The binder covers a largely acidic stretch of helix on glutaredoxin, along with hydrophobic side chains on the neighbouring strands. It is a nanobody, numbered sequentially along its chain rather than by an antibody scheme. All structures and outcomes here come from a model, and none has been checked by experiment.

Target: MIKPKLLRHIRNGVKLLAEGNEYTCKQRGITKVGLFNKELPMRYFTKSPLTLVPAAEYYKDPEAARAKIKDALDLLVEEGYLTIRQHTESSFYYKPTLKVTSNDNDESAE

Starting binder: DVQLQASGGGSVQAGGSLRLSCVASQNISSFIFMGWYRQVPGSQRERVALILSSGTYYAGSVEGRFTISRDNAKNSIYLQMNNLKPEDSAVYYCRAPSGGDYWGQGTQVTVSS

Co-folded model of the target and the binder:
Amino acid sequence: MIKPKLLRHIRNGVKLLAEGNEYTCKQRGITKVGLFNKELPMRYFTKSPLTLVPAAEYYKDPEAARAKIKDALDLLVEEGYLTIRQHTESSFYYKPTLKVTSNDNDESAE
Amino acid sequence: DVQLQASGGGSVQAGGSLRLSCVASQNISSFIFMGWYRQVPGSQRERVALILSSGTYYAGSVEGRFTISRDNAKNSIYLQMNNLKPEDSAVYYCRAPSGGDYWGQGTQVTVSS
């Protein structure tokens, strides 16, 4: 089951990437990419799992932590915040949509 | 591309159970997710349950009563609906990957009090 805190954390991280906030991405261990209209490989979200899941949870079971991140990303695709493209059977790319960067949407919902 | 066929709807008294089935025309083991949605006339379609690569997700109103499952050998997902309530009455749709957004035709569920 995906915990609400993890989903919010990942959604906020994706928003920061899509907005090109280099300083905040670097603090989260996310290498800056030319972010608007760029596809992001799955490893981009698991490269620094400490910023996306609690460190104790990650080190207890890294594969389970990565699976939770994958499920959260796929849920964001279902909600329209991301699009997904399958490259191989095990390789996926995610691309932020305009929904994730909408300023009016986030202020009233949380 | 992907064709989805939903079945198993019907009429049932409150407290009863139904099992919905959705059969895909392709091997479902490669899908990133599949799910069940429902719609009452005049309302937007709402998410009921998803099955993801490692977990499941349920709407709060159905959690503990509904169970989504997958059978890769039959290219099918299922929705076991227990302790049905009149507010669960709707047309239920199954859905497969959003990259090519595929929906089945609906199956009607009617719960009488």

Each step edits the best design so far and is compared with it.

## Step 1

Problem: Binder F33 packs against target E78, and binder R95 forms a salt bridge with it. What do F33L and R95V do?

Solution: Predicted binding is much weaker, with no reliable pose. Losing the ring, the charge pair or both may be responsible.

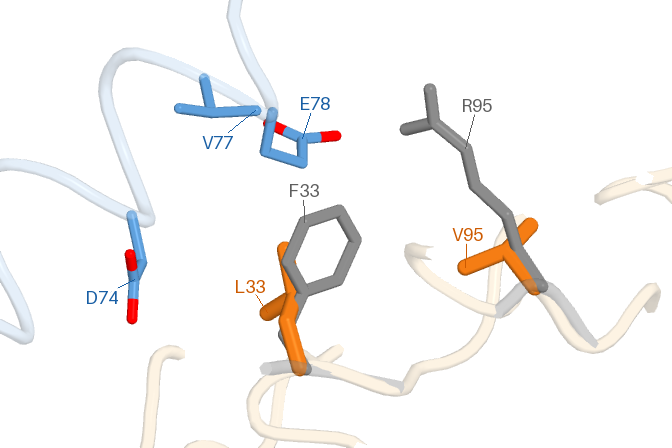
F33L and R95V laid onto the earlier pose near D74, V77 and E78, with old side chains gray, new ones orange and target residues blue. Dashes in these pictures mark polar contacts in a single prediction; only those that persist from model to model count as bonds in the text.

## Step 2

Problem: Binder S30 grazes target Q86, and binder P97 has no steady contact. How do S30R and P97K fare?

Solution: Predicted binding is much stronger, and both edits carry forward. R30 brushes target Q86, E89 and F92, and K97 packs on I84, though binder Y37 stops packing on E78. Added positive charge may suit this acidic surface, but neither edit can be credited alone.

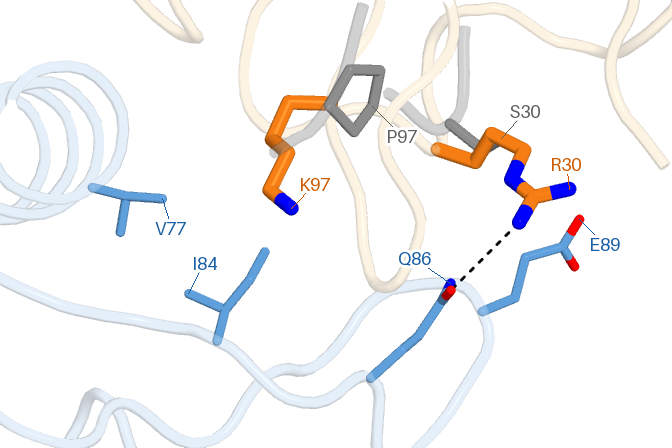
S30R and P97K with target V77, I84, Q86 and E89.

## Step 3

Problem: Binder L50 packs on target E78, while binder S53 hydrogen-bonds to K70 and, through backbone, D71. What follows from L50V and S53G?

Solution: The model finds binding far less likely and cannot place the binder confidently. Valine may fall short of E78, and glycine may loosen the loop.

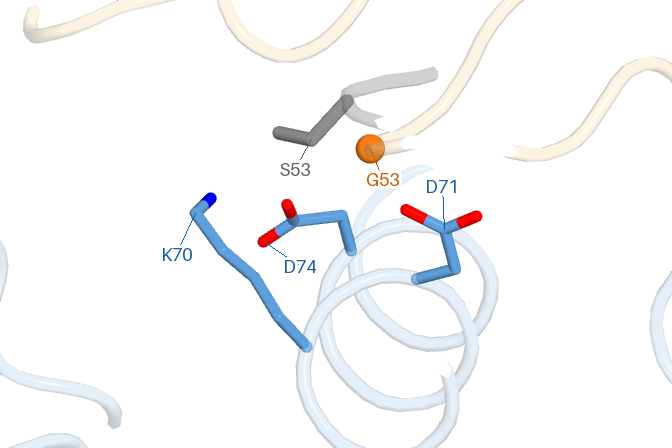
S53G laid onto the earlier pose near target K70, D71 and D74.

## Step 4

Problem: Binder S98 rests on target F92. What does S98G change?

Solution: Predicted binding is about the same, so S98 stays. Glycine only grazes target I84 and F92, suggesting that the serine's packing adds little.

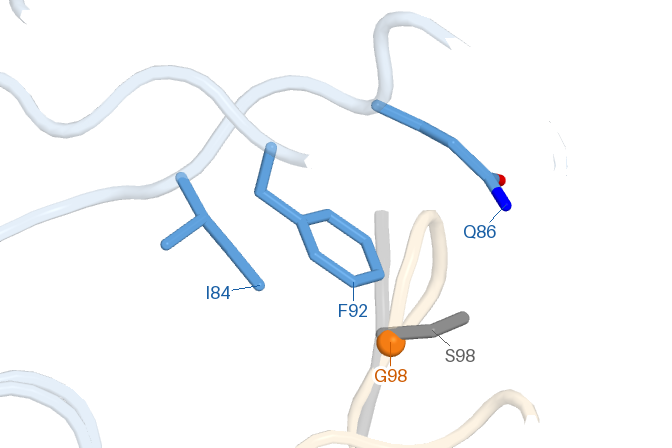
S98G with target I84, Q86 and F92.

## Step 5

Problem: Binder R30 brushes target Q86, E89 and F92, and binder K97 packs on I84. What about R30M with K97W?

Solution: Predicted binding is weaker. M30 has no steady contact, and W97 packs on target V77 and I84 while binder I32 loses V77. Removing both positive charges may outweigh the new packing.

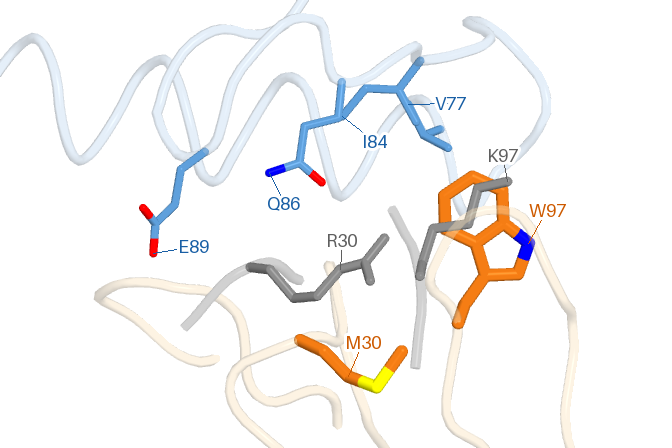
K97W and R30M with target V77, I84, Q86 and E89.

## Step 6

Problem: Binder K97 lies against target I84. How does K97L alone fare?

Solution: By the model, this variant is less likely to bind. Leucine barely reaches target V77 and I84, and binder I32 loses V77 and F92. Lysine's charge or reach may matter.

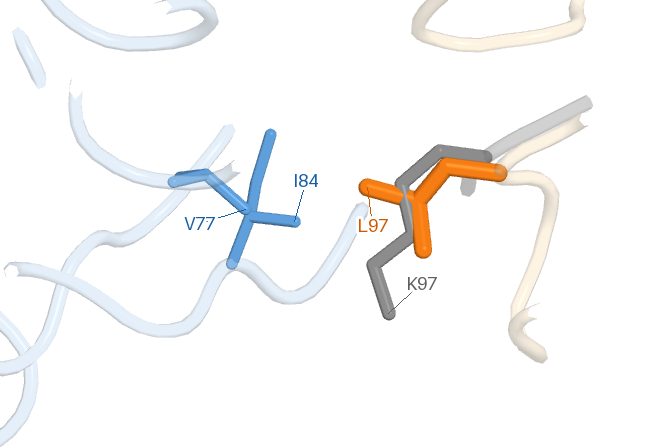
K97L with target V77 and I84.

## Step 7

Problem: Binder L50 packs on target E78, the salt-bridge partner of binder R95. What do L50H and R95K do?

Solution: Predicted binding is far weaker, and no dependable pose emerges. Lysine keeps the charge, but either edit could disturb the fit around E78.

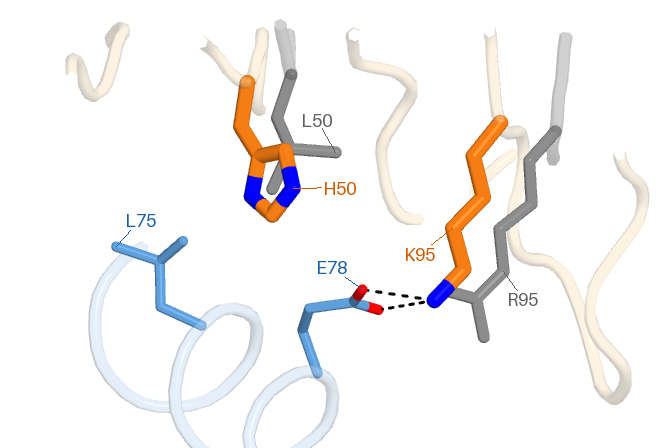
L50H and R95K with target L75 and E78.

## Step 8

Problem: What happens with L50H alone, replacing the leucine against target E78?

Solution: Binding is again far less likely by the model, with no settled pose. This edit could account for step 7 by itself, perhaps because a rigid, polar ring fits leucine's space poorly.

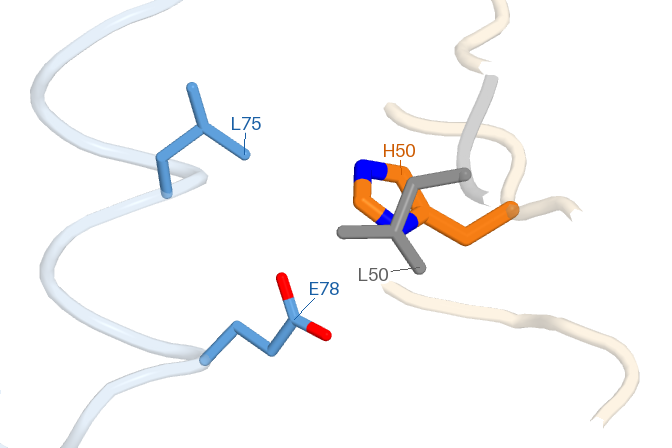
L50H with target L75 and E78.

## Step 9

Problem: Binder L52 packs on target D71, D74 and L75. What is the effect of L52R?

Solution: Predicted binding is much weaker, and the pose is uncertain. Despite the nearby acids, this spot may need a compact hydrophobic side chain.

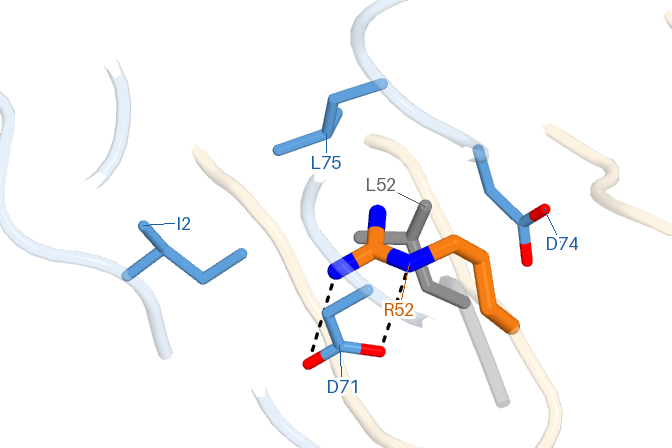
L52R with target I2, D71, D74 and L75.

## Step 10

Problem: Binder S53 hydrogen-bonds to target K70 and D71, and binder G99 grazes I84, Q86 and F92. How do S53Y and G99A fare?

Solution: Predicted binding hardly changes, and neither edit is kept. Y53 packs on target A67 and K70 and retains the backbone bond to D71, while A99 grazes I84 and Q86. New packing may offset the lost K70 hydrogen bond and other lost contacts.

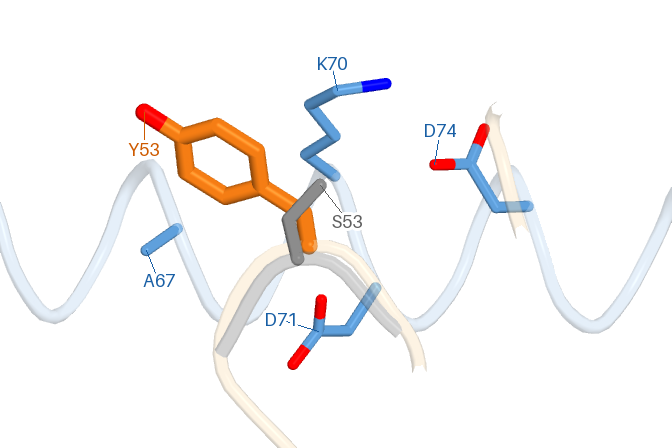
S53Y with target A67, K70, D71 and D74.

## Step 11

Problem: Binder F33 lies against target E78. What does F33R do?

Solution: The model rates binding far less likely and gives no trustworthy pose. Arginine could pair with glutamate, but the flat ring's packing seems to matter more.

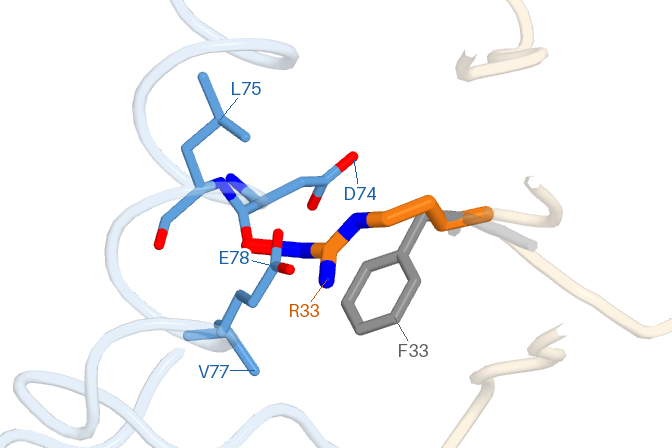
F33R with target D74, L75, V77 and E78.

## Step 12

Problem: Binder L52 sits on target D71, D74 and L75. What follows from L52Y?

Solution: Predicted binding is far weaker. Tyrosine packs only on D71, and binder S53 and S54 lose their backbone bonds to that residue. The bulky ring probably displaces the loop.

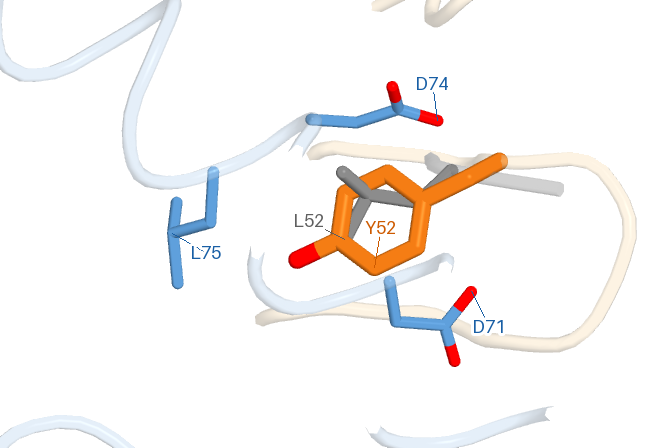
L52Y with target D71, D74 and L75.

## Step 13

Problem: Binder I32 packs on target D74, V77, I84 and F92, and binder L52 on D71, D74 and L75. What about I32V with L52E?

Solution: The pair is far less likely to bind, by the model, and lacks a reliable pose. Glutamate may be repelled by the aspartates, though valine's shorter reach could contribute.

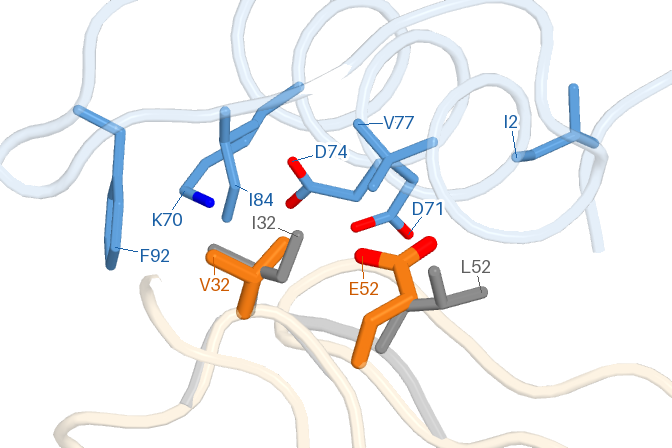
I32V and L52E laid onto the earlier pose near target D71, D74, V77, I84 and F92.

## Step 14

Problem: Binder I32 touches target D74, V77, I84 and F92, and binder K97 shares I84. What do I32K and K97L do?

Solution: Predicted binding is weaker. K32 keeps all but V77, while L97 packs on V77 and I84. K97L alone also lowers the prediction, so the effect of I32K is unclear.

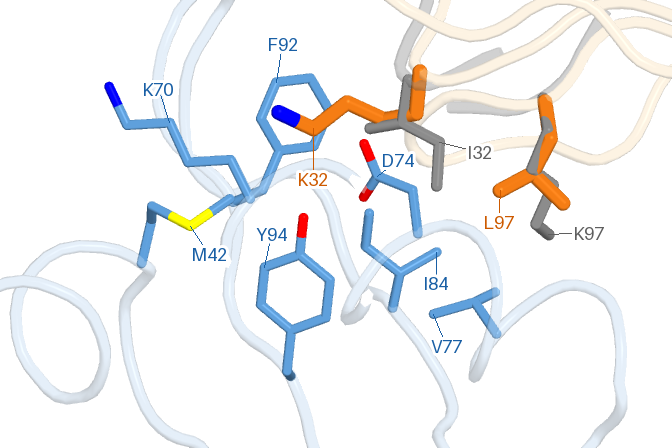
I32K and K97L with target D74, V77, I84 and F92.

## Step 15

Problem: Binder F33 packs on target E78, and binder S98 on F92. How do F33L and S98Q fare?

Solution: No convincing pose forms, and predicted binding is much weaker. F33L is the likelier cause, given steps 1 and 11, but it is not isolated.

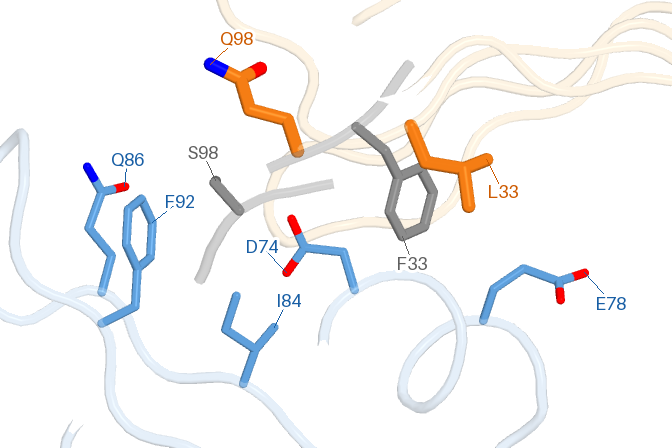
F33L and S98Q with target D74, E78, I84, Q86 and F92.

## Step 16

Problem: Binder F33 contacts target E78, and binder L52 contacts D71, D74 and L75. What comes of F33I with L52F?

Solution: Binding becomes far less likely in the model, and placement is uncertain. Both side chains remain hydrophobic, which suggests that shape matters at one or both sites.

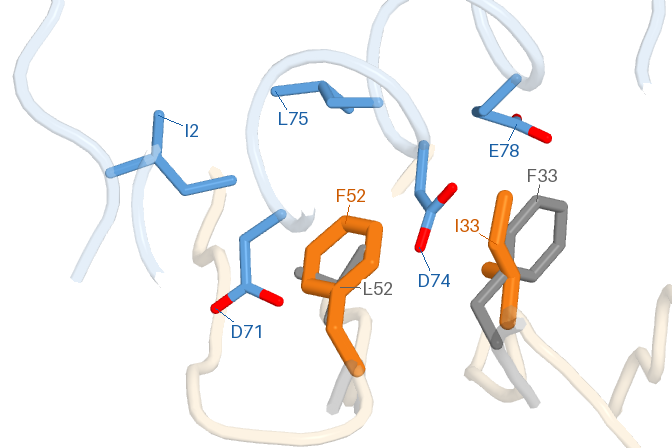
L52F and F33I with target D71, D74, L75 and E78.

## Step 17

Problem: Binder F33 packs on target E78, and binder S54 hydrogen-bonds to D71. What do F33I and S54D do?

Solution: Predicted binding is far weaker, without a dependable pose. Aspartate may repel D71, but losing the ring could be enough.

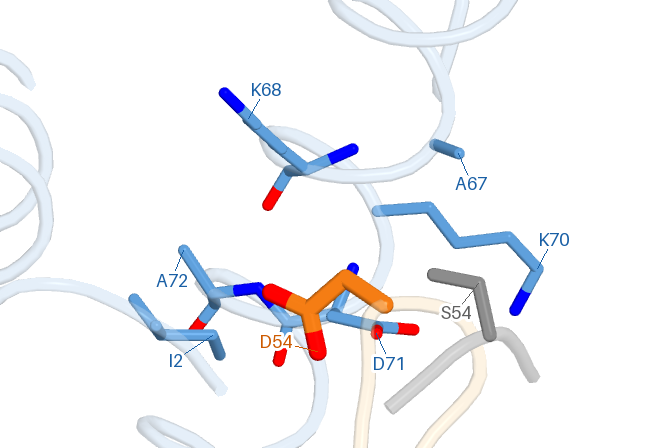
S54D laid onto the earlier pose near target A67, K70 and D71.

## Step 18

Problem: Binder K97 packs on target I84. What is the effect of K97E?

Solution: The model makes binding less likely. E97 packs on target V77 and I84, while binder S53 loses its backbone bond to D71. As in steps 5, 6 and 14, positive charge is lost, though K97 shows no salt bridge to explain the effect.

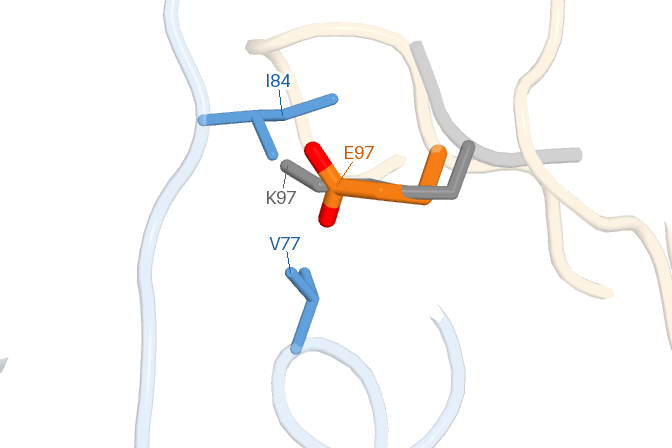
K97E with target V77 and I84.

## Step 19

Problem: Binder S54 makes backbone and side-chain hydrogen bonds with target D71. What does S54H do?

Solution: Predicted binding is stronger, and the edit is kept. Histidine preserves that bonding and also packs on target A67, K70 and D71, which probably explains the gain.

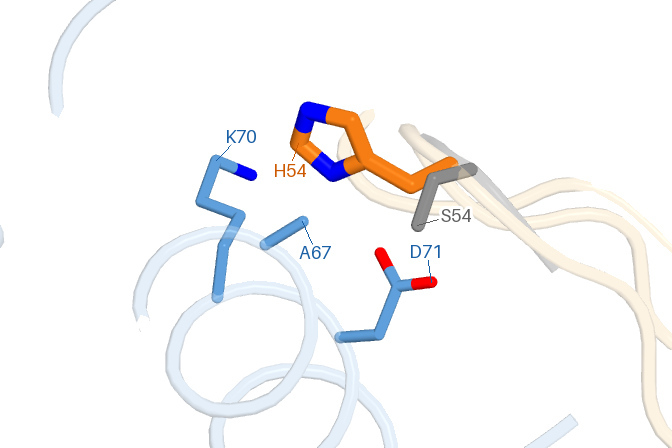
S54H with target A67, K70 and D71.

## The final design

The best design overall carries S30R, P97K and S54H. Its modelled interface is confident, and its predicted binding is much stronger than the starting binder's.

Final binder: DVQLQASGGGSVQAGGSLRLSCVASQNISRFIFMGWYRQVPGSQRERVALILSHGTYYAGSVEGRFTISRDNAKNSIYLQMNNLKPEDSAVYYCRAKSGGDYWGQGTQVTVSS

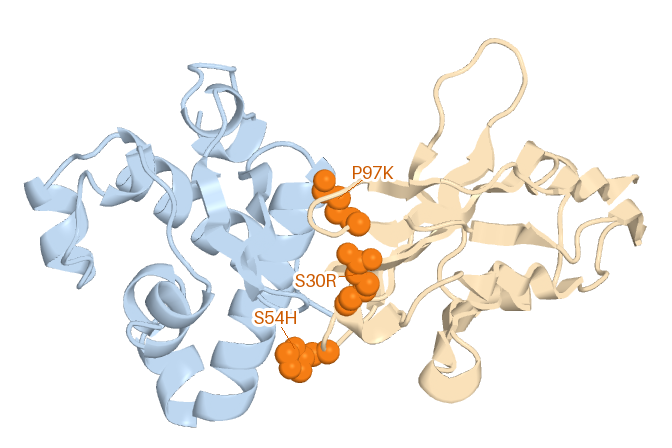
The final complex, with the target pale blue, the binder pale orange and changed side chains as orange spheres.

## What this target wants

The predictions favor surrounding target E78 with the binder's aromatic F33, aliphatic L50, hydrogen-bonding Y37 and salt-bridging R47 and R95. At target D71, they favor backbone bonds from binder positions 53 to 55, leucine at 52, and a side chain at 54 that both bonds and packs.

Binder I32 covers target V77, I84 and F92. Nearby, the predictions favor lysine at 97, introduced together with arginine at 30. Binder positions 53, 98 and 99 tolerate some change.

The predictions argue against replacing F33 or L50, putting charge or a ring at 52, or exchanging K97 for a hydrophobic or acidic residue. Positive charge appears to help at the edge of this interface, but not in place of its close-fitting hydrophobic side chains.